Mutating a nanobody against a HicB-like antitoxin

The target was a HicB-like antitoxin domain-containing protein from Christensenella.

Target sequence: MCKYSYPAVFKKEHTLYIGHFPDLDCPIAFGHSFEDAYEMAEEELLLLLYDREAGHKSIPHPTPAGKIAEEQGNIVLVIMIDTQTVSGP

Starting nanobody, numbered sequentially along the chain: QVQLVESGGRLVQTGGSLRLSCAASGDISSVIGMGWFRQAPGKEREFVAAITFSEGITYYADSVAGRFTISRDNAKNTVALQMNSLKPEDTAIYYCAAFTSVGGSATIDYWGQGTQVTVSS

The two are predicted to dock like this:
């Protein structure tokens, strides 16, 4: 399995955009803008899932974006990645 | 509950260096990163630097990039901010913050008491 989709939740606090994946405990993304935080989150998701595939580790099932509670100021988006894009030379 | 304790703030000359430290204690199981914010008199609190606990990825405000370095002590729940080439504009109260995962989103739930940094001309 090389293609994955996970919801990510973004919010702004004190001049900083913060992104996080409800289904993944560790990754947190930062940006000066929403675009920057999105790009960091995308990269972190890609590398995390690539590493778990390579190590034959379990990969959590994504929560449907519609089940994620909306909160004041939050943006919920689905991020899609393909772990084959991390191939070497 | 998480407790954050900053230390290291003091008066330094322009061009000088200073190292701030922040220790986290208590139930840190939900903490996924730590960072520094600062607030100068009459201004809003602004982001300075952050580090993730997963991969140790760092992120900096443009105003401090290249001059400040955030780091984490892996054996302790402590982060440090090395501040070089200090300018009068860096004068502020510096606050440690903990990023936590709450309800599927990351937020800043915990702040330290702040430590004063004053950079003289």
């Amino acid at each position: 399995m090389c293609k994955y989709s996970y919801p990510a939740v973004f919010k702004k606090e004190h001049t900083l955009y913060i992104g996080h994946f409800p289904d993944l405990d560790c990754p947190i993304a930062f940006g000066h803008s929403f675009e920057d935080a999105y790009e960091m989150a995308e990269e972190e998701l890609l590398l995390l899932l690539y590493d778990r595939e390579a190590g034959h580790k379990s990969i959590p099932h994504p929560t449907p974006a519609g089940k994620i509670a909306e909160e004041q100021g939050n943006i919920v988006l689905v991020i899609m990645i393909d772990t084959q894009t991390v191939s070497g030379p | 509950q998480v407790q954050l304790v900053e230390s290291g703030g003091r008066l330094v000359q322009t061009g000088g260096s200073l190292r701030l430290s922040c220790a986290a204690s208590g139930d840190i199981s939900s903490v996924i990163g730590m960072g520094w914010f600062r607030q100068a008199p009459g201004k809003e609190r602004e982001f300075v630097a952050a580090i993730t606990f997963s991969e140790g990825i760092t992120y900096y405000a443009d105003s401090v990039a290249g001059r400040f370095t955030i780091s984490r002590d892996n054996a302790k729940n402590t982060v440090a901010l090395q501040m070089n080439s200090l300018k009068p504009e860096d004068t502020a109260i510096y606050y440690c913050a903990a990023f936590t995962s709450v309800g599927g989103s990351a937020t800043i739930d915990y702040w330290g008491q702040g430590t004063q940094v004053t950079v003289s001309s």

All structures and binding effects were computed with a model, not measured.

The first variant, p.Ser54Ala in the nanobody's CDR2 loop, left predicted affinity about the same. Ser54 had rested against target Cys26, whereas alanine found no steady partner, suggesting that this contact contributed little. The starting design remained the template, the best design so far and the basis for the next variant.

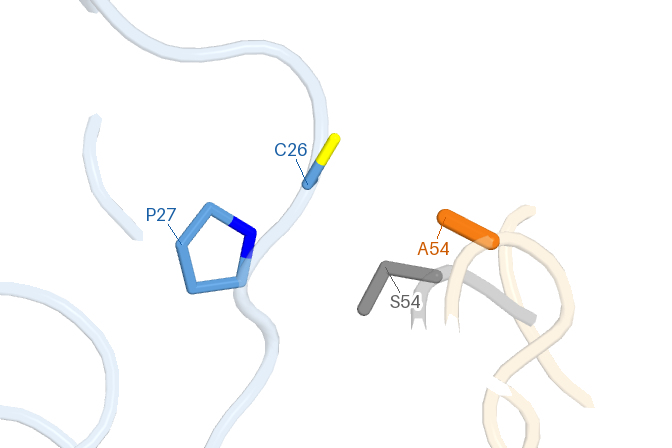
The p.Ser54Ala site with target Cys26 and Pro27, showing the old side chain in gray, the new one in orange and target residues in blue. The close-ups each come from a single predicted structure, whose polar contacts are dashed; the discussion ignores those that don't recur across predictions.

The framework mutation p.Tyr59Met weakened predicted binding. Tyr59 had lain across target Leu16, Phe30, Gly31 and His32, hydrogen bonding to both the backbone and side chain of His32. Methionine lost those bonds and the Leu16 contact, so a flexible hydrophobic chain appeared to replace only part of what tyrosine supplied.

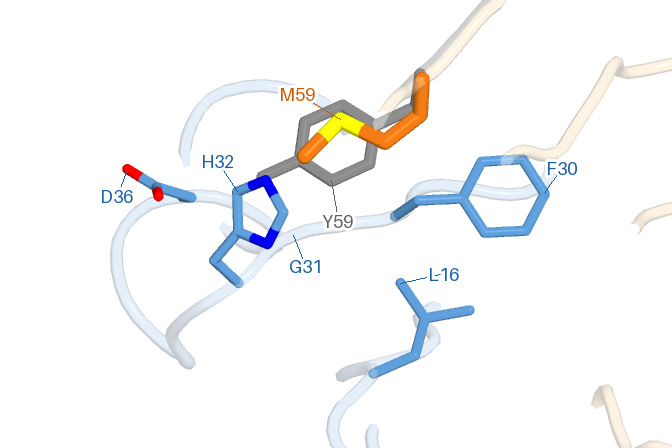
Mutation p.Tyr59Met beside target Leu16, Phe30, Gly31 and His32.

In CDR3, p.Thr107Asn made little difference to predicted affinity and was not kept. Threonine's hydrogen bond to target Glu13 gave way to one from asparagine to target Lys11, and binder Ile108 lost its backbone bond to Glu13. The polar gains and losses may have roughly balanced.

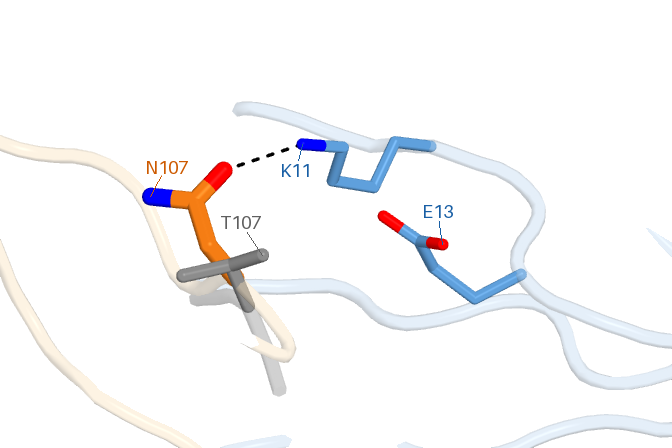
Mutation p.Thr107Asn with target Lys11 and Glu13.

A variant combining p.Tyr59Ala in the framework with p.Gly104Met in CDR3 was predicted to bind worse. It removed the tyrosine ring and added bulk where glycine had only grazed target Val9, His20 and Pro22. The complex could not be modelled reliably, and neither mutation could be blamed alone.

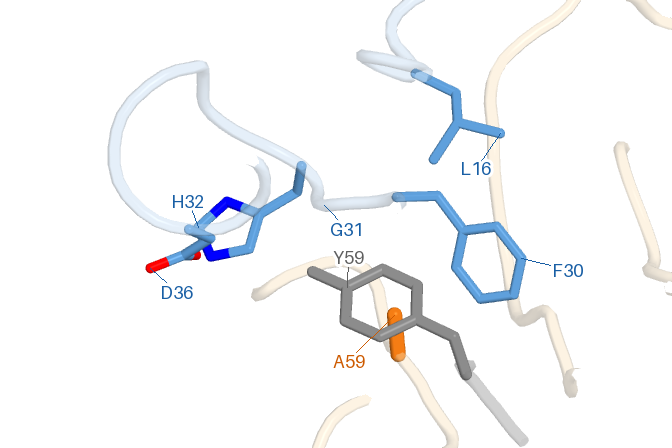
The p.Tyr59Ala site among target Leu16, Phe30, Gly31 and His32.

With p.Ser54Ile, the modelled interaction was essentially unchanged, and the template stayed. Isoleucine brushed target Asp25 instead of contacting Cys26. Binder Glu55 gained a contact with target Pro27, while binder Thr52 lost one with target Ile28. The larger side chain apparently found little to grip.

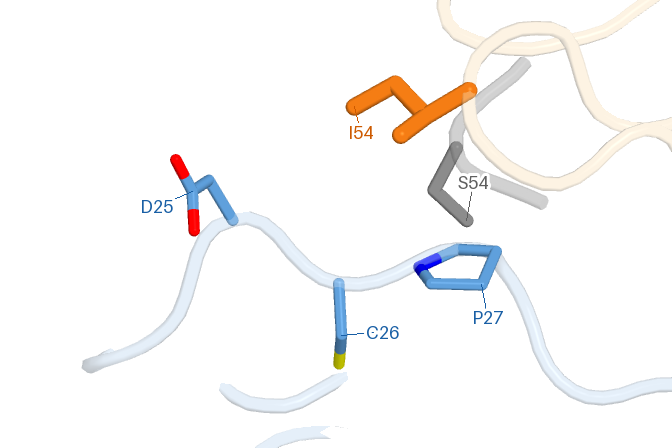
Mutation p.Ser54Ile near target Asp25, Cys26 and Pro27.

Predicted affinity fell with p.Ile32Thr in CDR1. Both residues touched target Ile28, but the smaller, more polar threonine was probably a poorer match for that hydrophobic side chain. Surrounding contacts shifted too, and binder Ser101 lost its hydrogen bond to target His20.

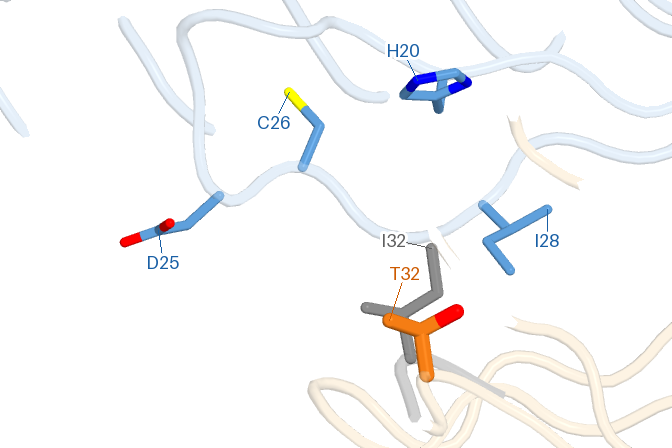
Mutation p.Ile32Thr with target His20, Asp25, Cys26 and Ile28.

The CDR3 mutation p.Ile108Val raised predicted affinity and entered the template. Valine, one carbon smaller, kept both the backbone hydrogen bond and the packing with target Glu13. Binder Thr107 gained contact with target Lys11, while CDR2 lost contacts with target Cys26 and Glu44. These changes did not clearly explain the gain.

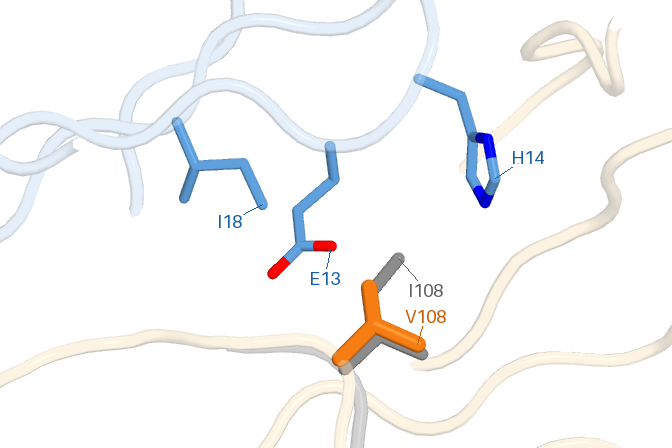
Mutation p.Ile108Val beside target Glu13, His14 and Ile18.

Predicted binding was far weaker with p.Tyr59Leu. No dependable bound structure emerged, so the new contacts were unknown. Leucine has neither a flat ring nor a hydroxyl, and presumably could not reproduce tyrosine's packing around target Phe30 or its bonds to target His32.

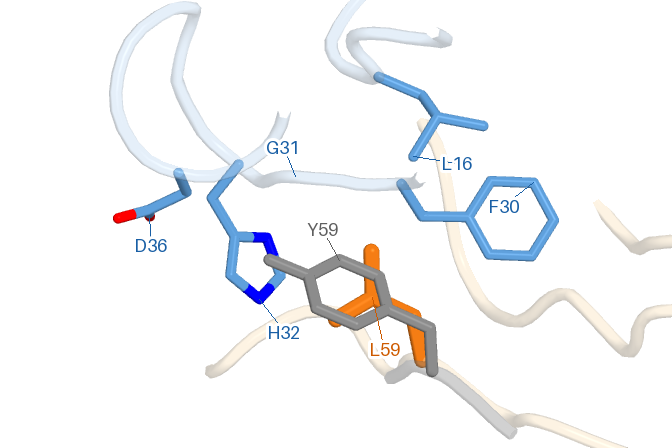
Mutation p.Tyr59Leu with target Leu16, Phe30, Gly31 and His32.

Together, p.Tyr59Ile and p.Val108Tyr sharply lowered predicted affinity, and the nanobody's placement became uncertain. Losing tyrosine's hold on target His32 fitted the earlier results, although a bulky ring next to target Glu13 could also have contributed.

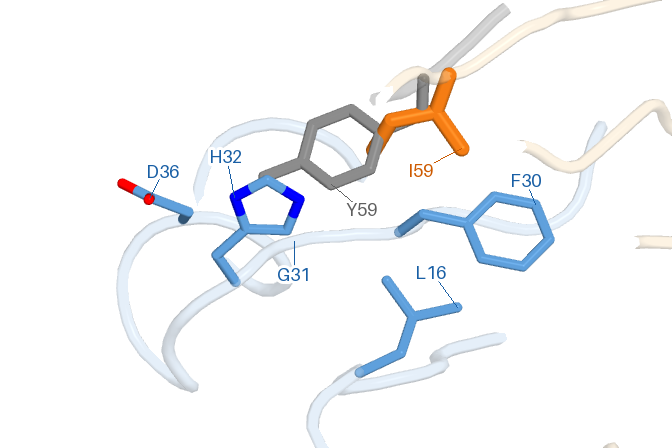
The p.Tyr59Ile site with target Leu16, Phe30, Gly31 and His32.

The modelled interaction got weaker with p.Phe99Trp in CDR3. Phenylalanine had spanned a hydrophobic patch formed by target Leu16, Ile18, Ile28 and Phe30. Tryptophan missed Phe30, and hydrogen bonds from binder Asp62 and Thr107 to target His32 and Glu13, respectively, disappeared. The larger ring may have unsettled the surrounding fit.

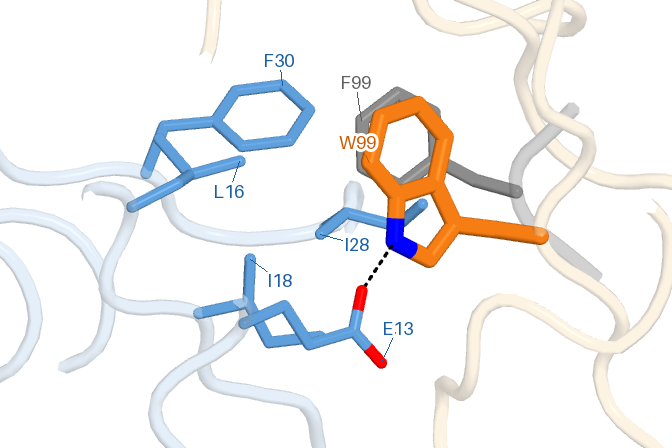
Mutation p.Phe99Trp among target Leu16, Ile18, Ile28 and Phe30.

The CDR2 variant p.Thr52Ser was predicted to bind better and became the template, retaining Val108. In the preceding template, threonine had contacted only target Phe30. Serine kept that contact, reached target Ile28 and hydrogen bonded to its backbone. Dropping the methyl group plausibly let the hydroxyl approach at a better angle.

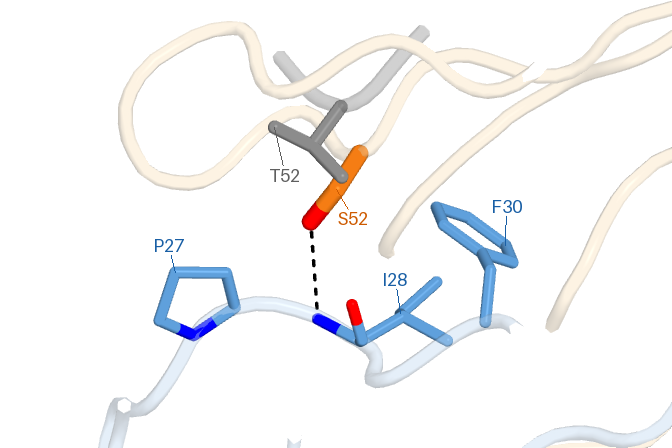
Mutation p.Thr52Ser beside target Pro27, Ile28 and Phe30.

At the same position, p.Ser52Asn made predicted binding much weaker. Asparagine preserved serine's hydrogen bond and packing, so its own contacts did not explain the drop. Among several shifts elsewhere, binder Glu55 came close to target Glu44, making repulsion between negative charges one possible cause.

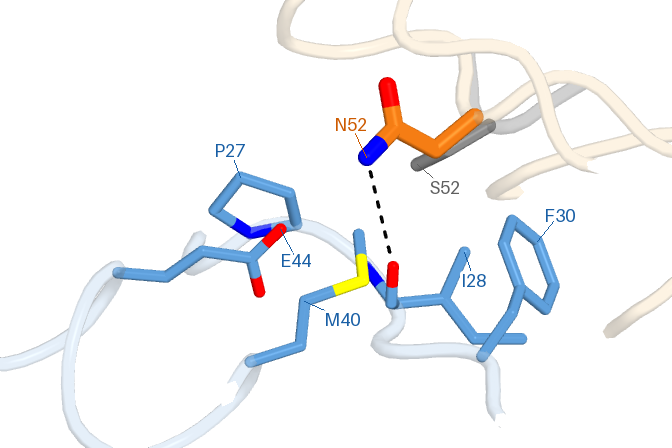
Mutation p.Ser52Asn with target Ile28, Phe30, Met40 and Glu44.

Predicted affinity fell steeply when p.Ile32Lys and p.Gly33Thr were combined in CDR1. Ile32 had leaned on target Ile28, which Gly33 only skimmed, and the variant could not be placed with confidence. A charge beside a hydrophobic surface, crowding from threonine, or both might have been responsible.

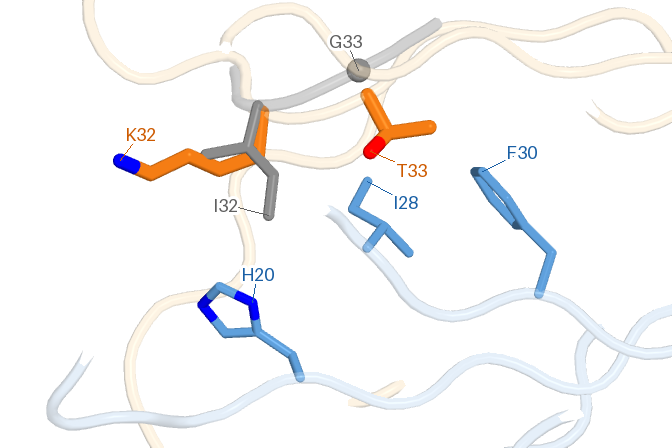
Mutations p.Ile32Lys and p.Gly33Thr overlaid on the template's pose, with target His20, Ile28 and Phe30.

Pairing p.Ser101Glu with p.Gly104Tyr in CDR3 strengthened predicted binding, and both joined the template. Ser101 had by then only grazed target His20, whereas glutamate lay against it and formed a hydrogen bond. Tyrosine replaced glycine's glancing contacts with packing against target Pro22 and Ile68, nonpolar partners suited to a ring. Binder Phe37 also reached target Leu16. Either mutation, or both, could have supplied the gain.

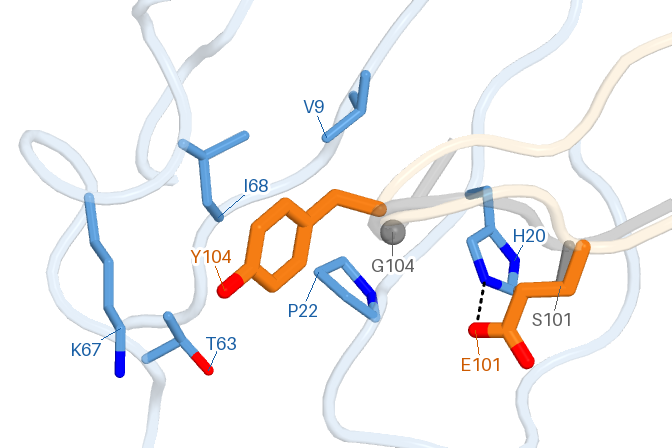
Mutations p.Ser101Glu and p.Gly104Tyr with target Val9, His20, Pro22 and Ile68.

The p.Phe99Tyr variant was predicted to bind far worse. The ring still met target Ile18 and Phe30 but lost Leu16 and Ile28. Burying a hydroxyl without a bonding partner is costly, which likely made tyrosine a poor fit for this hydrophobic patch.

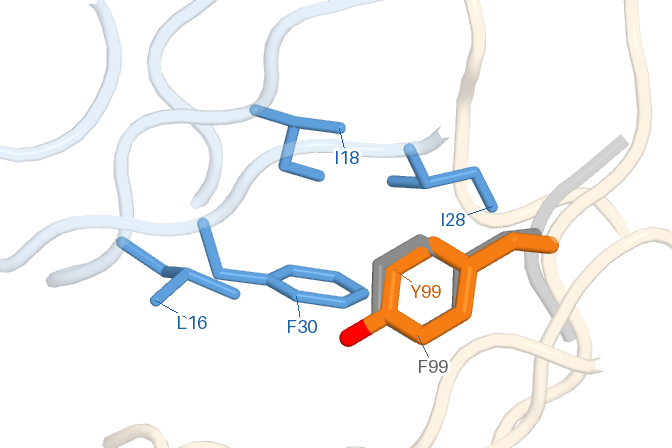
Mutation p.Phe99Tyr among target Leu16, Ile18, Ile28 and Phe30.

Further along CDR3, p.Ser105Asp lowered predicted affinity. Serine's contact with target Val9 was exchanged for a hydrogen bond to target Asn74. That bond may not have repaid the lost packing and the cost of drawing a charged group partly out of water.

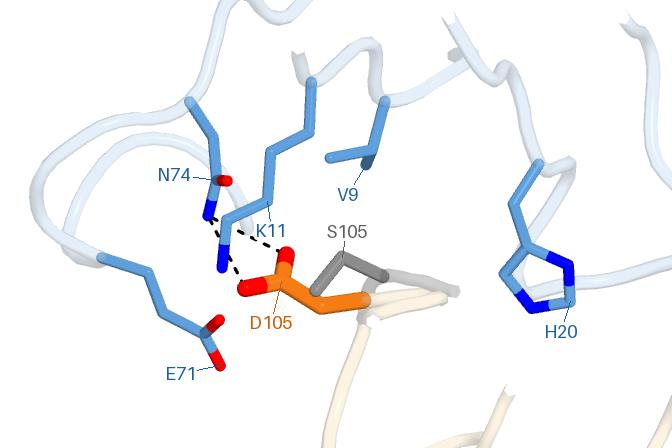
Mutation p.Ser105Asp near target Val9, Lys11, Glu71 and Asn74.

With p.Ser54Lys, the modelled interaction became weaker. In this template, Ser54 had touched target Pro27 and hydrogen bonded to the backbone of target Asp25. Lysine formed a salt bridge with Asp25, but binder Ser52 lost both its bond and its packing with target Ile28, which probably outweighed the new charge pair.

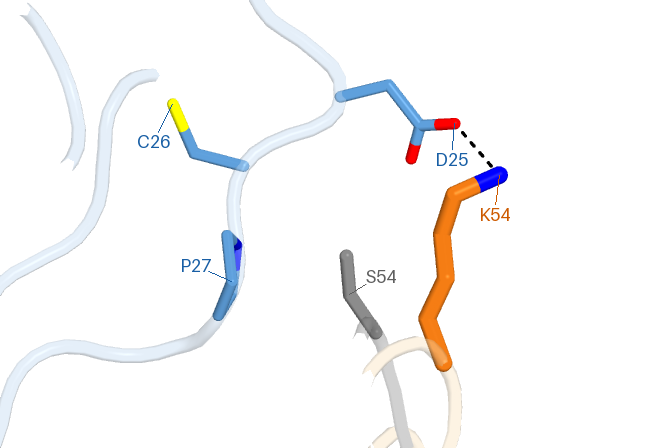
Mutation p.Ser54Lys beside target Asp25, Cys26 and Pro27.

Repeated on the template carrying Glu101 and Tyr104, p.Ser52Asn again lowered predicted affinity, though less severely. Asparagine kept the interactions with target Ile28 and Phe30 and added a hydrogen bond to target Glu44. However, both it and binder Glu55 lost contact with target Pro27, suggesting that the loop sat better with serine.

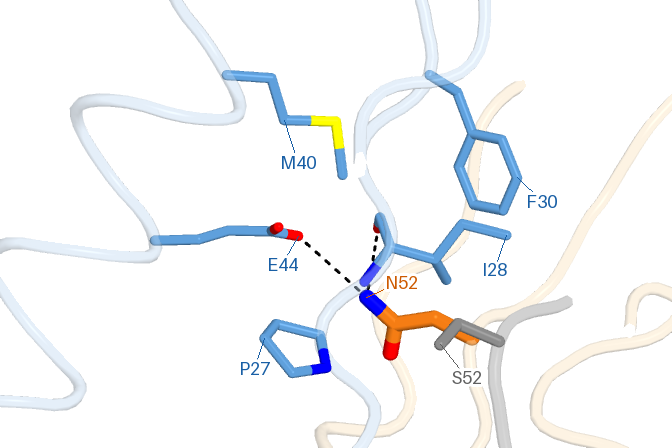
Mutation p.Ser52Asn with target Pro27, Ile28, Phe30 and Glu44.

The best design overall carried p.Thr52Ser, p.Ser101Glu, p.Gly104Tyr and p.Ile108Val. It was predicted to bind far better than the starting nanobody, and its interface was modelled with confidence.

Final sequence: QVQLVESGGRLVQTGGSLRLSCAASGDISSVIGMGWFRQAPGKEREFVAAISFSEGITYYADSVAGRFTISRDNAKNTVALQMNSLKPEDTAIYYCAAFTEVGYSATVDYWGQGTQVTVSS

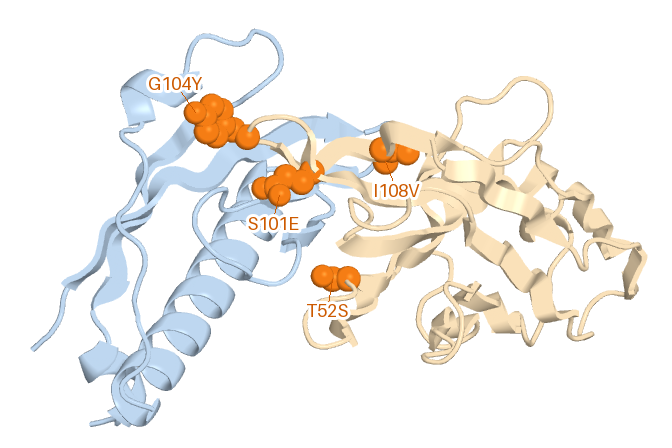
The whole final complex, with the target in pale blue, the nanobody in pale orange and side chains that differ from the start as orange spheres.

The predictions favored a binder that covered the target's hydrophobic Leu16, Ile18, Ile28 and Phe30 with closely fitting side chains: Phe99 across the patch, Ile32 against target Ile28, and Tyr59 combining a ring with hydrogen bonds to target His32. Around these, they favored a small hydroxyl-bearing residue at binder position 52 for the backbone of target Ile28, valine at 108 beside target Glu13, and Glu101 and Tyr104 as a pair reaching target His20, Pro22 and Ile68.

They disfavored every variant that replaced Tyr59, along with larger or more polar rings at 99, polar residues at 32, asparagine at 52 and aspartate at 105. Binder positions 54 and 107 tolerated uncharged replacements in the starting design, but lysine at 54 later weakened predicted binding. Against this target, an added hydrogen bond or salt bridge tended to accompany higher predicted affinity only when the existing packing survived.